MPFDDFARLDLRIGVVASAERVKKKDRLLDLRVDTGDGAPRRIISGIAASYAPEELVGKRVVVLCNLPPRDFGKGLVSEGMLLTAEVDGRVRTITVEDAAPGTPVL is one half of this story: the target, a tRNA-binding domain-containing protein from Myxococcota, possibly one domain of a longer chain.The binder is a nanobody of 115 residues, numbered here straight along the chain, and it starts as: QVQLQESGGGLVQAGGSLRLSCAASGSSISRYHTTWYRQAPGKQREWVATMLTDGSTYYASSVEGRFTLSRDNAKNTVYLQMNSLKPEDTAVYYCNLKRRRTSYWGQGTQVTVSS

In silico complex, binder last:
Amino acid sequence: MPFDDFARLDLRIGVVASAERVKKKDRLLDLRVDTGDGAPRRIISGIAASYAPEELVGKRVVVLCNLPPRDFGKGLVSEGMLLTAEVDGRVRTITVEDAAPGTPVL
Amino acid sequence: QVQLQESGGGLVQAGGSLRLSCAASGSSISRYHTTWYRQAPGKQREWVATMLTDGSTYYASSVEGRFTLSRDNAKNTVYLQMNSLKPEDTAVYYCNLKRRRTSYWGQGTQVTVSS
């Protein structure tokens, strides 16, 4: 992959303002994430097996902001992608503590 | 061990104002992220606004500029000031406290905005 492809990714630190379980989709959480560019983004993410919603509110996370919206069904439209690492089959968030929402990830 | 009581709901004409209160007992409210949700009959519960423990506030786009969160630690209470109310703001409003592995809910307070 050329570096220019990587440089086009809009990766930012976000702050989780809200997190809820998705009805009838046990693996999904419905997040509102402040990425520093207005009202928080809706982010749908498959991390429910690893995190309860209450653990995520206030957490810094890494969001890829320039993906096309993705519909997870029934109007569950995600406005970006939460970046994670997989450790021993478990999904973990990536964070930089104390970073302001909207801080670029390079 | 934390108990929440919402209050301040009622009937108001469009354009009016209400202030909702979320009063906590059993622990300091400032230790928790405080979130307001609302649910109208037959609709899914909707996120409204959040105050993080550090005092940062976030609002849904539908209420930004009209609703304001504040906290009074001496009264152990978070307030939602709702101005310029619209009929579409009609709902039961719920207060939720979250920290780590804990989540507490109030019973809800009805807000009705007549046209």

The site on the target is a shallow mix of surfaces. Strand residues Val15 to Glu20, with Arg32, Asp34 and Gly58, form one side; loop residues Pro40 and Val57 sit beside them; a helix contributes Pro53, Glu54 and Glu55. It is greasy in the middle and acidic at the edges.

In the starting model, the binder's His33 and Thr50 hydrogen-bond to the backbone of target Val57 and Ala17. Leu52 rests on Gly58, while Tyr58 covers Ala17, Asp34 and Pro40. The third loop, from Lys98 to Ser103, runs along the acidic helix. Every structure and every effect on binding described here is computed from models, and none has been tested in the lab.

## Round 1: Thr50 and Thr102

This round pairs Thr50 to Asp with Thr102 to Tyr. Owing to these substitutions, the complex is predicted to weaken. Thr50, in the second loop, had hydrogen-bonded to the backbone of target Ala17 and packed against it; Thr102 only grazed Glu54. The model finds no reliable placement for the new pair. A charged Asp may suit the surface around Ala17 poorly, but the two changes cannot be separated. The starting design remains the running best.

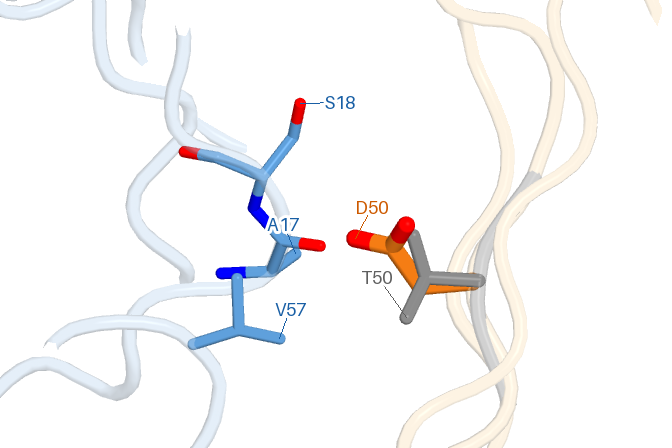
Thr50 to Asp, laid onto the earlier design's pose, with the old side chain in gray, the new one in orange and target Ala17, Ser18 and Val57 in blue. Each close-up shows one of several predicted models, with close polar atoms joined by dashes; only those that persist from model to model count as bonds in the text.

## Round 2: His33

Here the substitution is His33 to Asn, in the first loop. For the binder in complex with the target, it is a predicted affinity-reducing change. His33 had hydrogen-bonded to the backbone of target Val57 and rested against that residue. Asn is polar too, but smaller and not aromatic, so it probably covers Val57 less well. Its own pose is uncertain, and His33 stays.

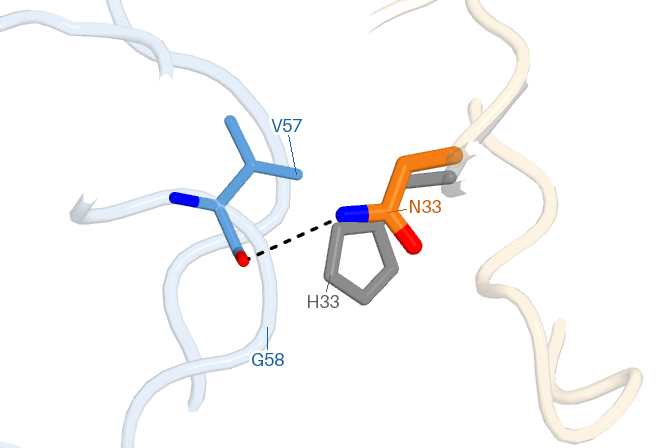
His33 to Asn, beside target Val57 and Gly58.

## Round 3: Ser103

Next comes Ser103 to Ala, late in the third loop. On the matter of this substitution, predicted binding is essentially unaffected. Ser103 had packed against target Glu54, and Ala makes only slight contact there. The lost hydroxyl had no hydrogen bond to the target in the model, which may be why its removal costs so little. The running best does not change.

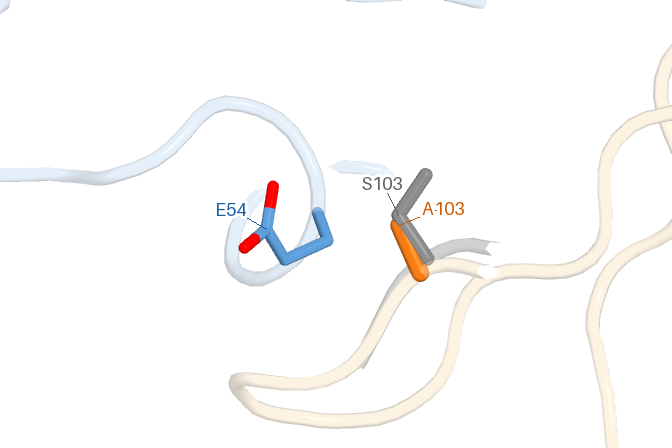
Ser103 to Ala, beside target Glu54.

## Round 4: Tyr58

Tyr58 to Val changes a residue at the end of the second loop. Scored against the running best, the variant is predicted to bind worse. Tyr58 had spread over target Ala17, Asp34 and Pro40. Val is much smaller and has no ring, so it likely leaves part of that surface uncovered, though the model gives no dependable pose for it. Tyr58 is kept.

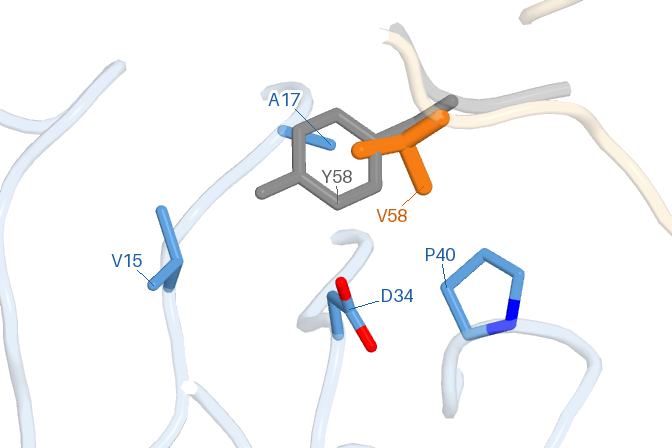
Tyr58 to Val, beside target Val15, Ala17, Asp34 and Pro40.

## Round 5: Leu52

Leu52 to Phe enlarges a side chain in the second loop. Owing to this substitution, the complex is expected to weaken. Leu52 had packed against target Gly58. Phe is just as greasy, so bulk is the likelier problem than polarity, but its placement is unresolved and the cause remains a guess. Leu52 stays in the running best.

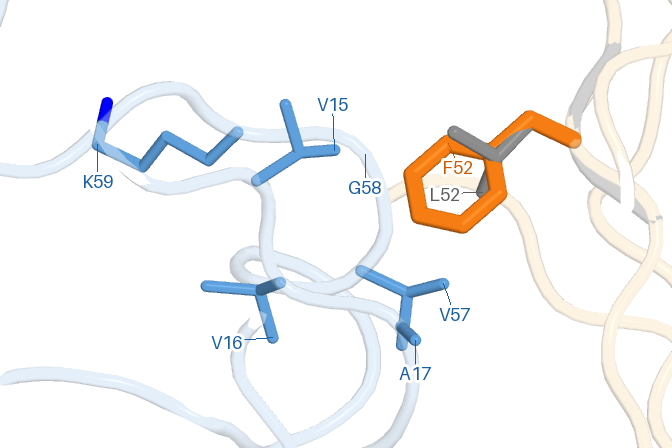
Leu52 to Phe, laid onto the earlier design's pose, beside target Val15, Val16, Ala17, Val57, Gly58 and Lys59.

## Round 6: Ser103 again

This time the substitution is Ser103 to Asn. For the binder in complex with the target, it is a predicted affinity-enhancing change. Ser103 had only packed against target Glu54; Asn103 keeps that packing and adds a hydrogen bond to the same residue. Arg100 also gains a backbone-to-backbone hydrogen bond with Glu54. A neutral polar side chain plausibly suits this acidic neighbor. Asn103 is carried forward in the new running best.

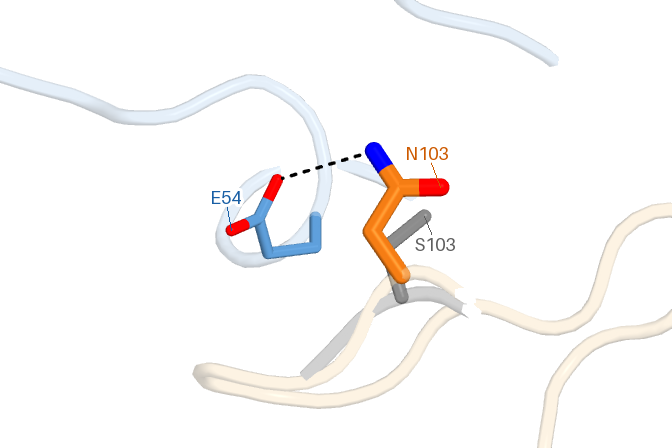
Ser103 to Asn, beside target Glu54.

## Round 7: Thr50 and Thr102 again

Thr50 to Lys is now combined with Thr102 to Ser. On the matter of this pair, predicted binding suffers badly. Thr50 had its hydrogen bond to the backbone of target Ala17 and its packing there, while Thr102 made little contact with Glu54. Neither replacement settles into a trustworthy pose. Lys is long and charged where Thr was compact and neutral, a likely source of trouble, though the pair was tried together. Both threonines remain.

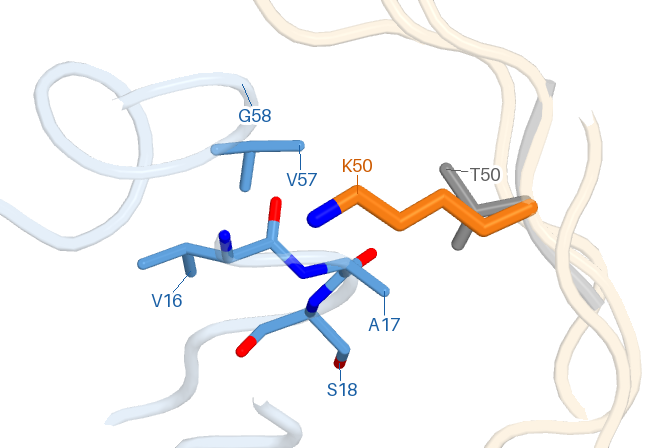
Thr50 to Lys, laid onto the earlier design's pose, beside target Val16, Ala17, Ser18, Val57 and Gly58.

## Round 8: Lys98 and Arg100

Two third-loop residues change: Lys98 to Arg and Arg100 to Ser. Scored against the running best, the variant is predicted to bind far worse. Lys98 had packed on target Pro53 and Glu54, and Arg100 had paired with Glu54 through backbone atoms. The variant's contacts cannot be read with confidence. Lys98 to Arg preserves positive charge, so charge at that position alone does not explain the fall. The running best is unchanged.

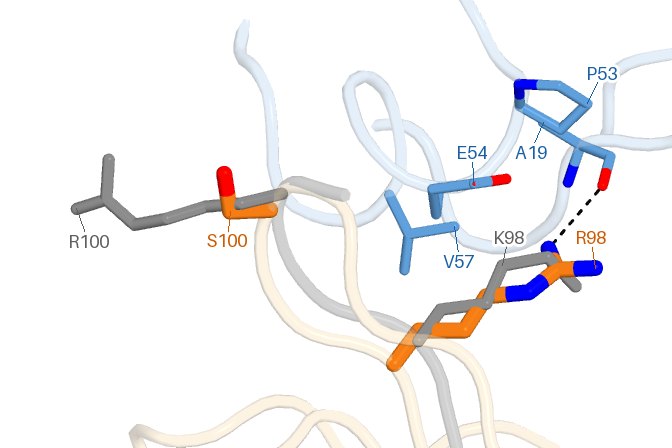
Lys98 to Arg and Arg100 to Ser, beside target Ala19, Pro53, Glu54 and Val57.

## Round 9: Asn103

Asn103 to Asp swaps a neutral side chain for a negative one of similar size. Owing to this substitution, the complex is predicted to weaken. Asn103 had hydrogen-bonded to target Glu54 and packed against it. Asp103 instead places a negative charge close to that negative residue, and repulsion is the probable reason. Asn103 stays.

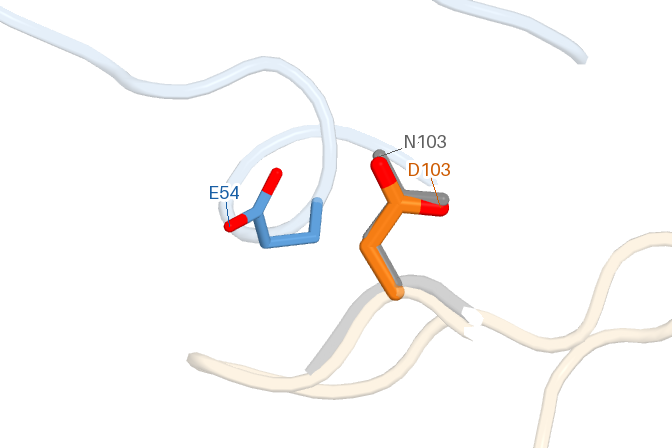
Asn103 to Asp, beside target Glu54.

## Round 10: Lys98 and Arg99

Lys98 to Glu arrives together with Arg99 to Met. For the binder in complex with the target, the pair is a strongly affinity-reducing change by prediction. Lys98 had packed on target Pro53 and Glu54; Arg99 had merely brushed Glu54. Two positive charges disappear and a negative one appears near an acidic helix, which likely hurts. The new pose is unclear, and the shares of blame are unknown. Neither change is kept.

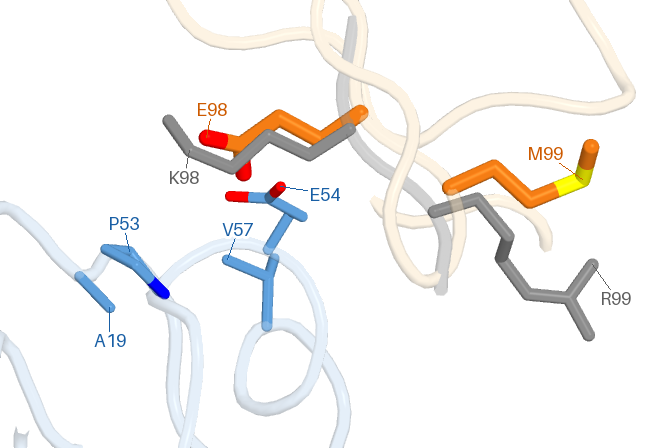
Lys98 to Glu and Arg99 to Met, beside target Ala19, Pro53, Glu54 and Val57.

## Round 11: Arg100 and Arg101

Arg100 to Lys is joined by Arg101 to Ser. On the matter of this pair, predicted binding improves. Arg100 had a backbone-to-backbone hydrogen bond with target Glu54; Lys100 has such bonds with both Glu54 and Glu55. Residue 101 touches Glu54 only lightly before and after. The extra backbone bond may help, but the gain belongs to the pair. Lys100 and Ser101 join Asn103 in the running best.

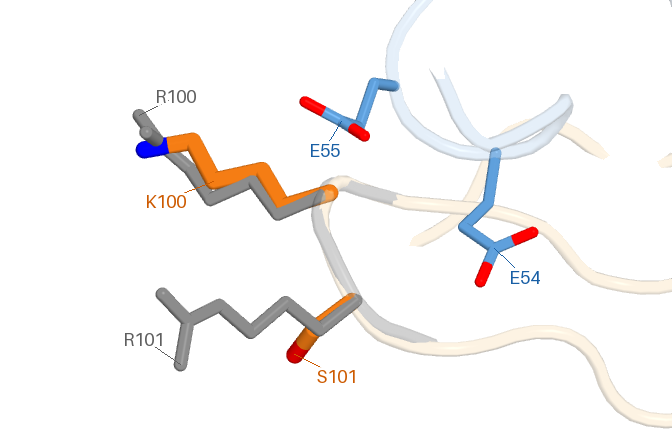
Arg100 to Lys and Arg101 to Ser, beside target Glu54 and Glu55.

## Round 12: Lys100 and Asn103

Lys100 to Arg is tried with Asn103 to Leu. Scored against the running best, this variant is predicted to bind far worse. Lys100 had its backbone bonds to target Glu54 and Glu55, and Asn103 its hydrogen bond to Glu54. Leu cannot make that side-chain hydrogen bond, a plausible part of the loss, but no firm pose supports a fuller account. Lys100 and Asn103 remain.

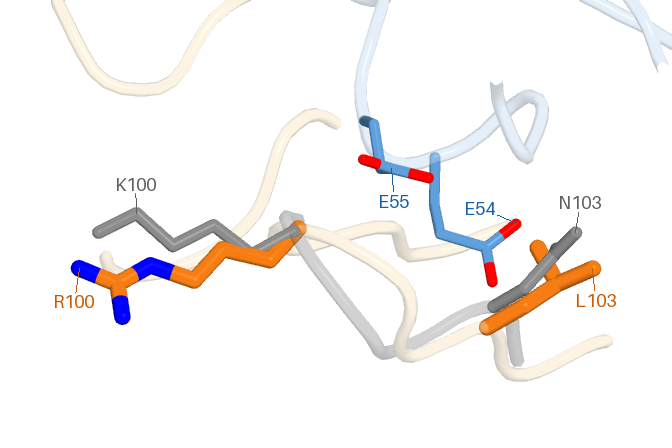
Lys100 to Arg and Asn103 to Leu, laid onto the earlier design's pose, beside target Glu54 and Glu55.

## Round 13: Tyr58 and Lys100

Tyr58 to Leu is combined with Lys100 to Ile. Owing to these substitutions, the complex is predicted to weaken greatly. Tyr58 had covered target Ala17, Asp34 and Pro40, while Lys100 bonded through its backbone to Glu54 and Glu55. Both new side chains are purely greasy, and Leu lacks the ring and hydroxyl of Tyr, which may matter beside Asp34. The model leaves their positions open. The running best stands.

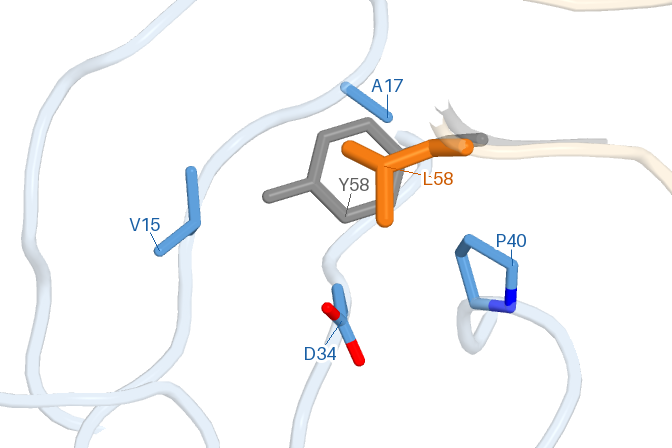
Tyr58 to Leu, beside target Val15, Ala17, Asp34 and Pro40.

## Round 14: Thr35

Thr35 to Leu alters a residue at the end of the first loop. For the binder in complex with the target, it is a strongly affinity-enhancing change by prediction. Thr35 had made only faint contact with target Ala17; Leu35 packs on Ser18 and Val57. Nearby, Tyr37 trades its hydrogen bond to Ser18 for one to Glu20, and Lys98 gains a salt bridge with Glu20. Added greasy contact with Val57 likely contributes. Leu35 enters the running best.

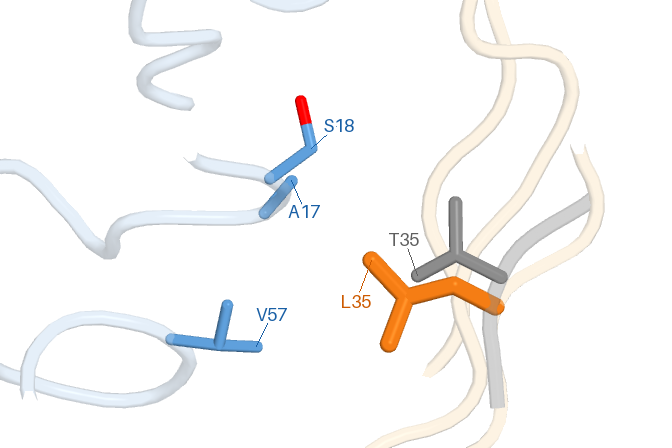
Thr35 to Leu, beside target Ala17, Ser18 and Val57.

## Round 15: Tyr32

Tyr32 to His changes a first-loop residue. On the matter of this substitution, predicted binding is about the same. Neither side chain has a lasting contact with the target, which fits the small effect. Tyr58 no longer packs on target Pro40 in this model, yet the ranking hardly moves. Tyr32 is retained.

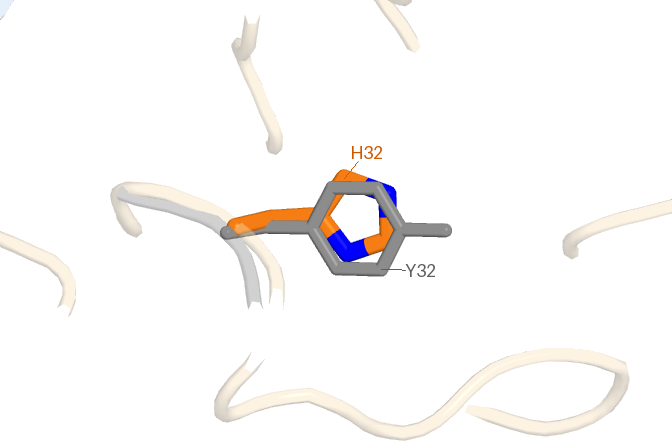
Tyr32 to His, with no target residue close enough to be drawn.

## Round 16: Tyr32 and Arg99

The same Tyr32 to His now comes with Arg99 to Tyr. Scored against the running best, the variant is predicted to be equivalent. Residue 32 still stands clear of the target, and residue 99 still touches Glu54 only in passing. Lys100 shifts its backbone bond from Glu54 to Glu55, and Lys98 loses its packing on Val57. These rearrangements apparently balance out. Neither substitution is carried forward.

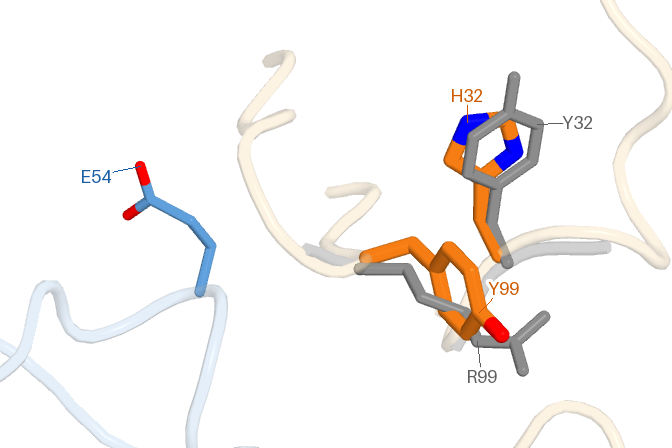
Arg99 to Tyr and Tyr32 to His, beside target Glu54.

## Round 17: Ser28

Ser28 to Thr is a small change in the first loop. Owing to this substitution, the complex is predicted to stay much as before. Neither Ser nor Thr reaches the target steadily, and both are small and polar, so a minor effect is unsurprising. Ser28 stays.

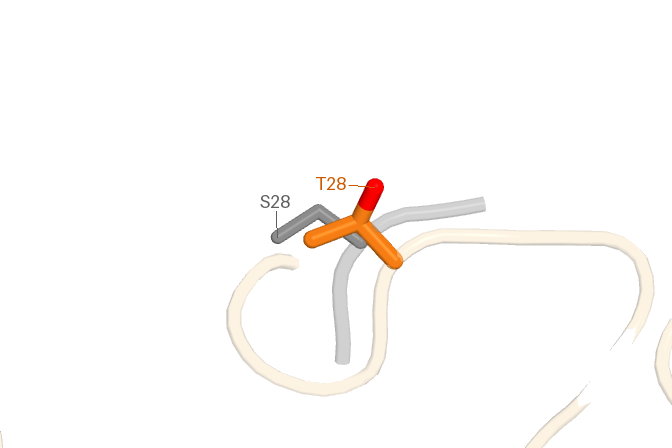
Ser28 to Thr, with no target residue close enough to be drawn.

## The overall best

The best design carries Leu35, Lys100, Ser101 and Asn103, and is predicted to bind far better than the start. Its sequence is: QVQLQESGGGLVQAGGSLRLSCAASGSSISRYHTLWYRQAPGKQREWVATMLTDGSTYYASSVEGRFTLSRDNAKNTVYLQMNSLKPEDTAVYYCNLKRKSTNYWGQGTQVTVSS

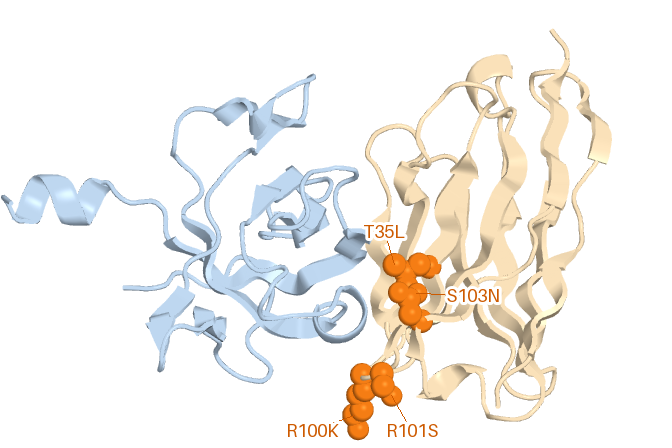
The whole final complex, with the target in pale blue, the binder in pale orange and the side chains that differ from the start as orange spheres.

## What this target wants from a binder

The predictions favor a binder that covers the greasy center and respects the acidic edges. At position 35, a greasy side chain such as Leu suits target Ser18 and Val57. Position 58 favors the broad, partly polar Tyr over Val, and probably over Leu, which was tested only in a pair. Leu52 is preferred to the bulkier Phe, and His33 to Asn. At position 50, compact, neutral Thr looks safer than Asp or Lys, although both came with changes at 102.

Beside target Glu54, position 103 favors Asn: Ser and Ala rank lower, Asp brings a like charge, and Leu fell badly alongside another change. Lys98 is worth keeping for its contacts with Glu20 and the helix; Arg and Glu both failed to match it, each in a pair. Lys at 100 did well together with Ser101, but its separate value is unproven. Positions 28 and 32, which stay off the target, appear tolerant of the changes tried. Above all, the predictions advise against adding negative charge near Glu54 or trimming the side chains that cover the center.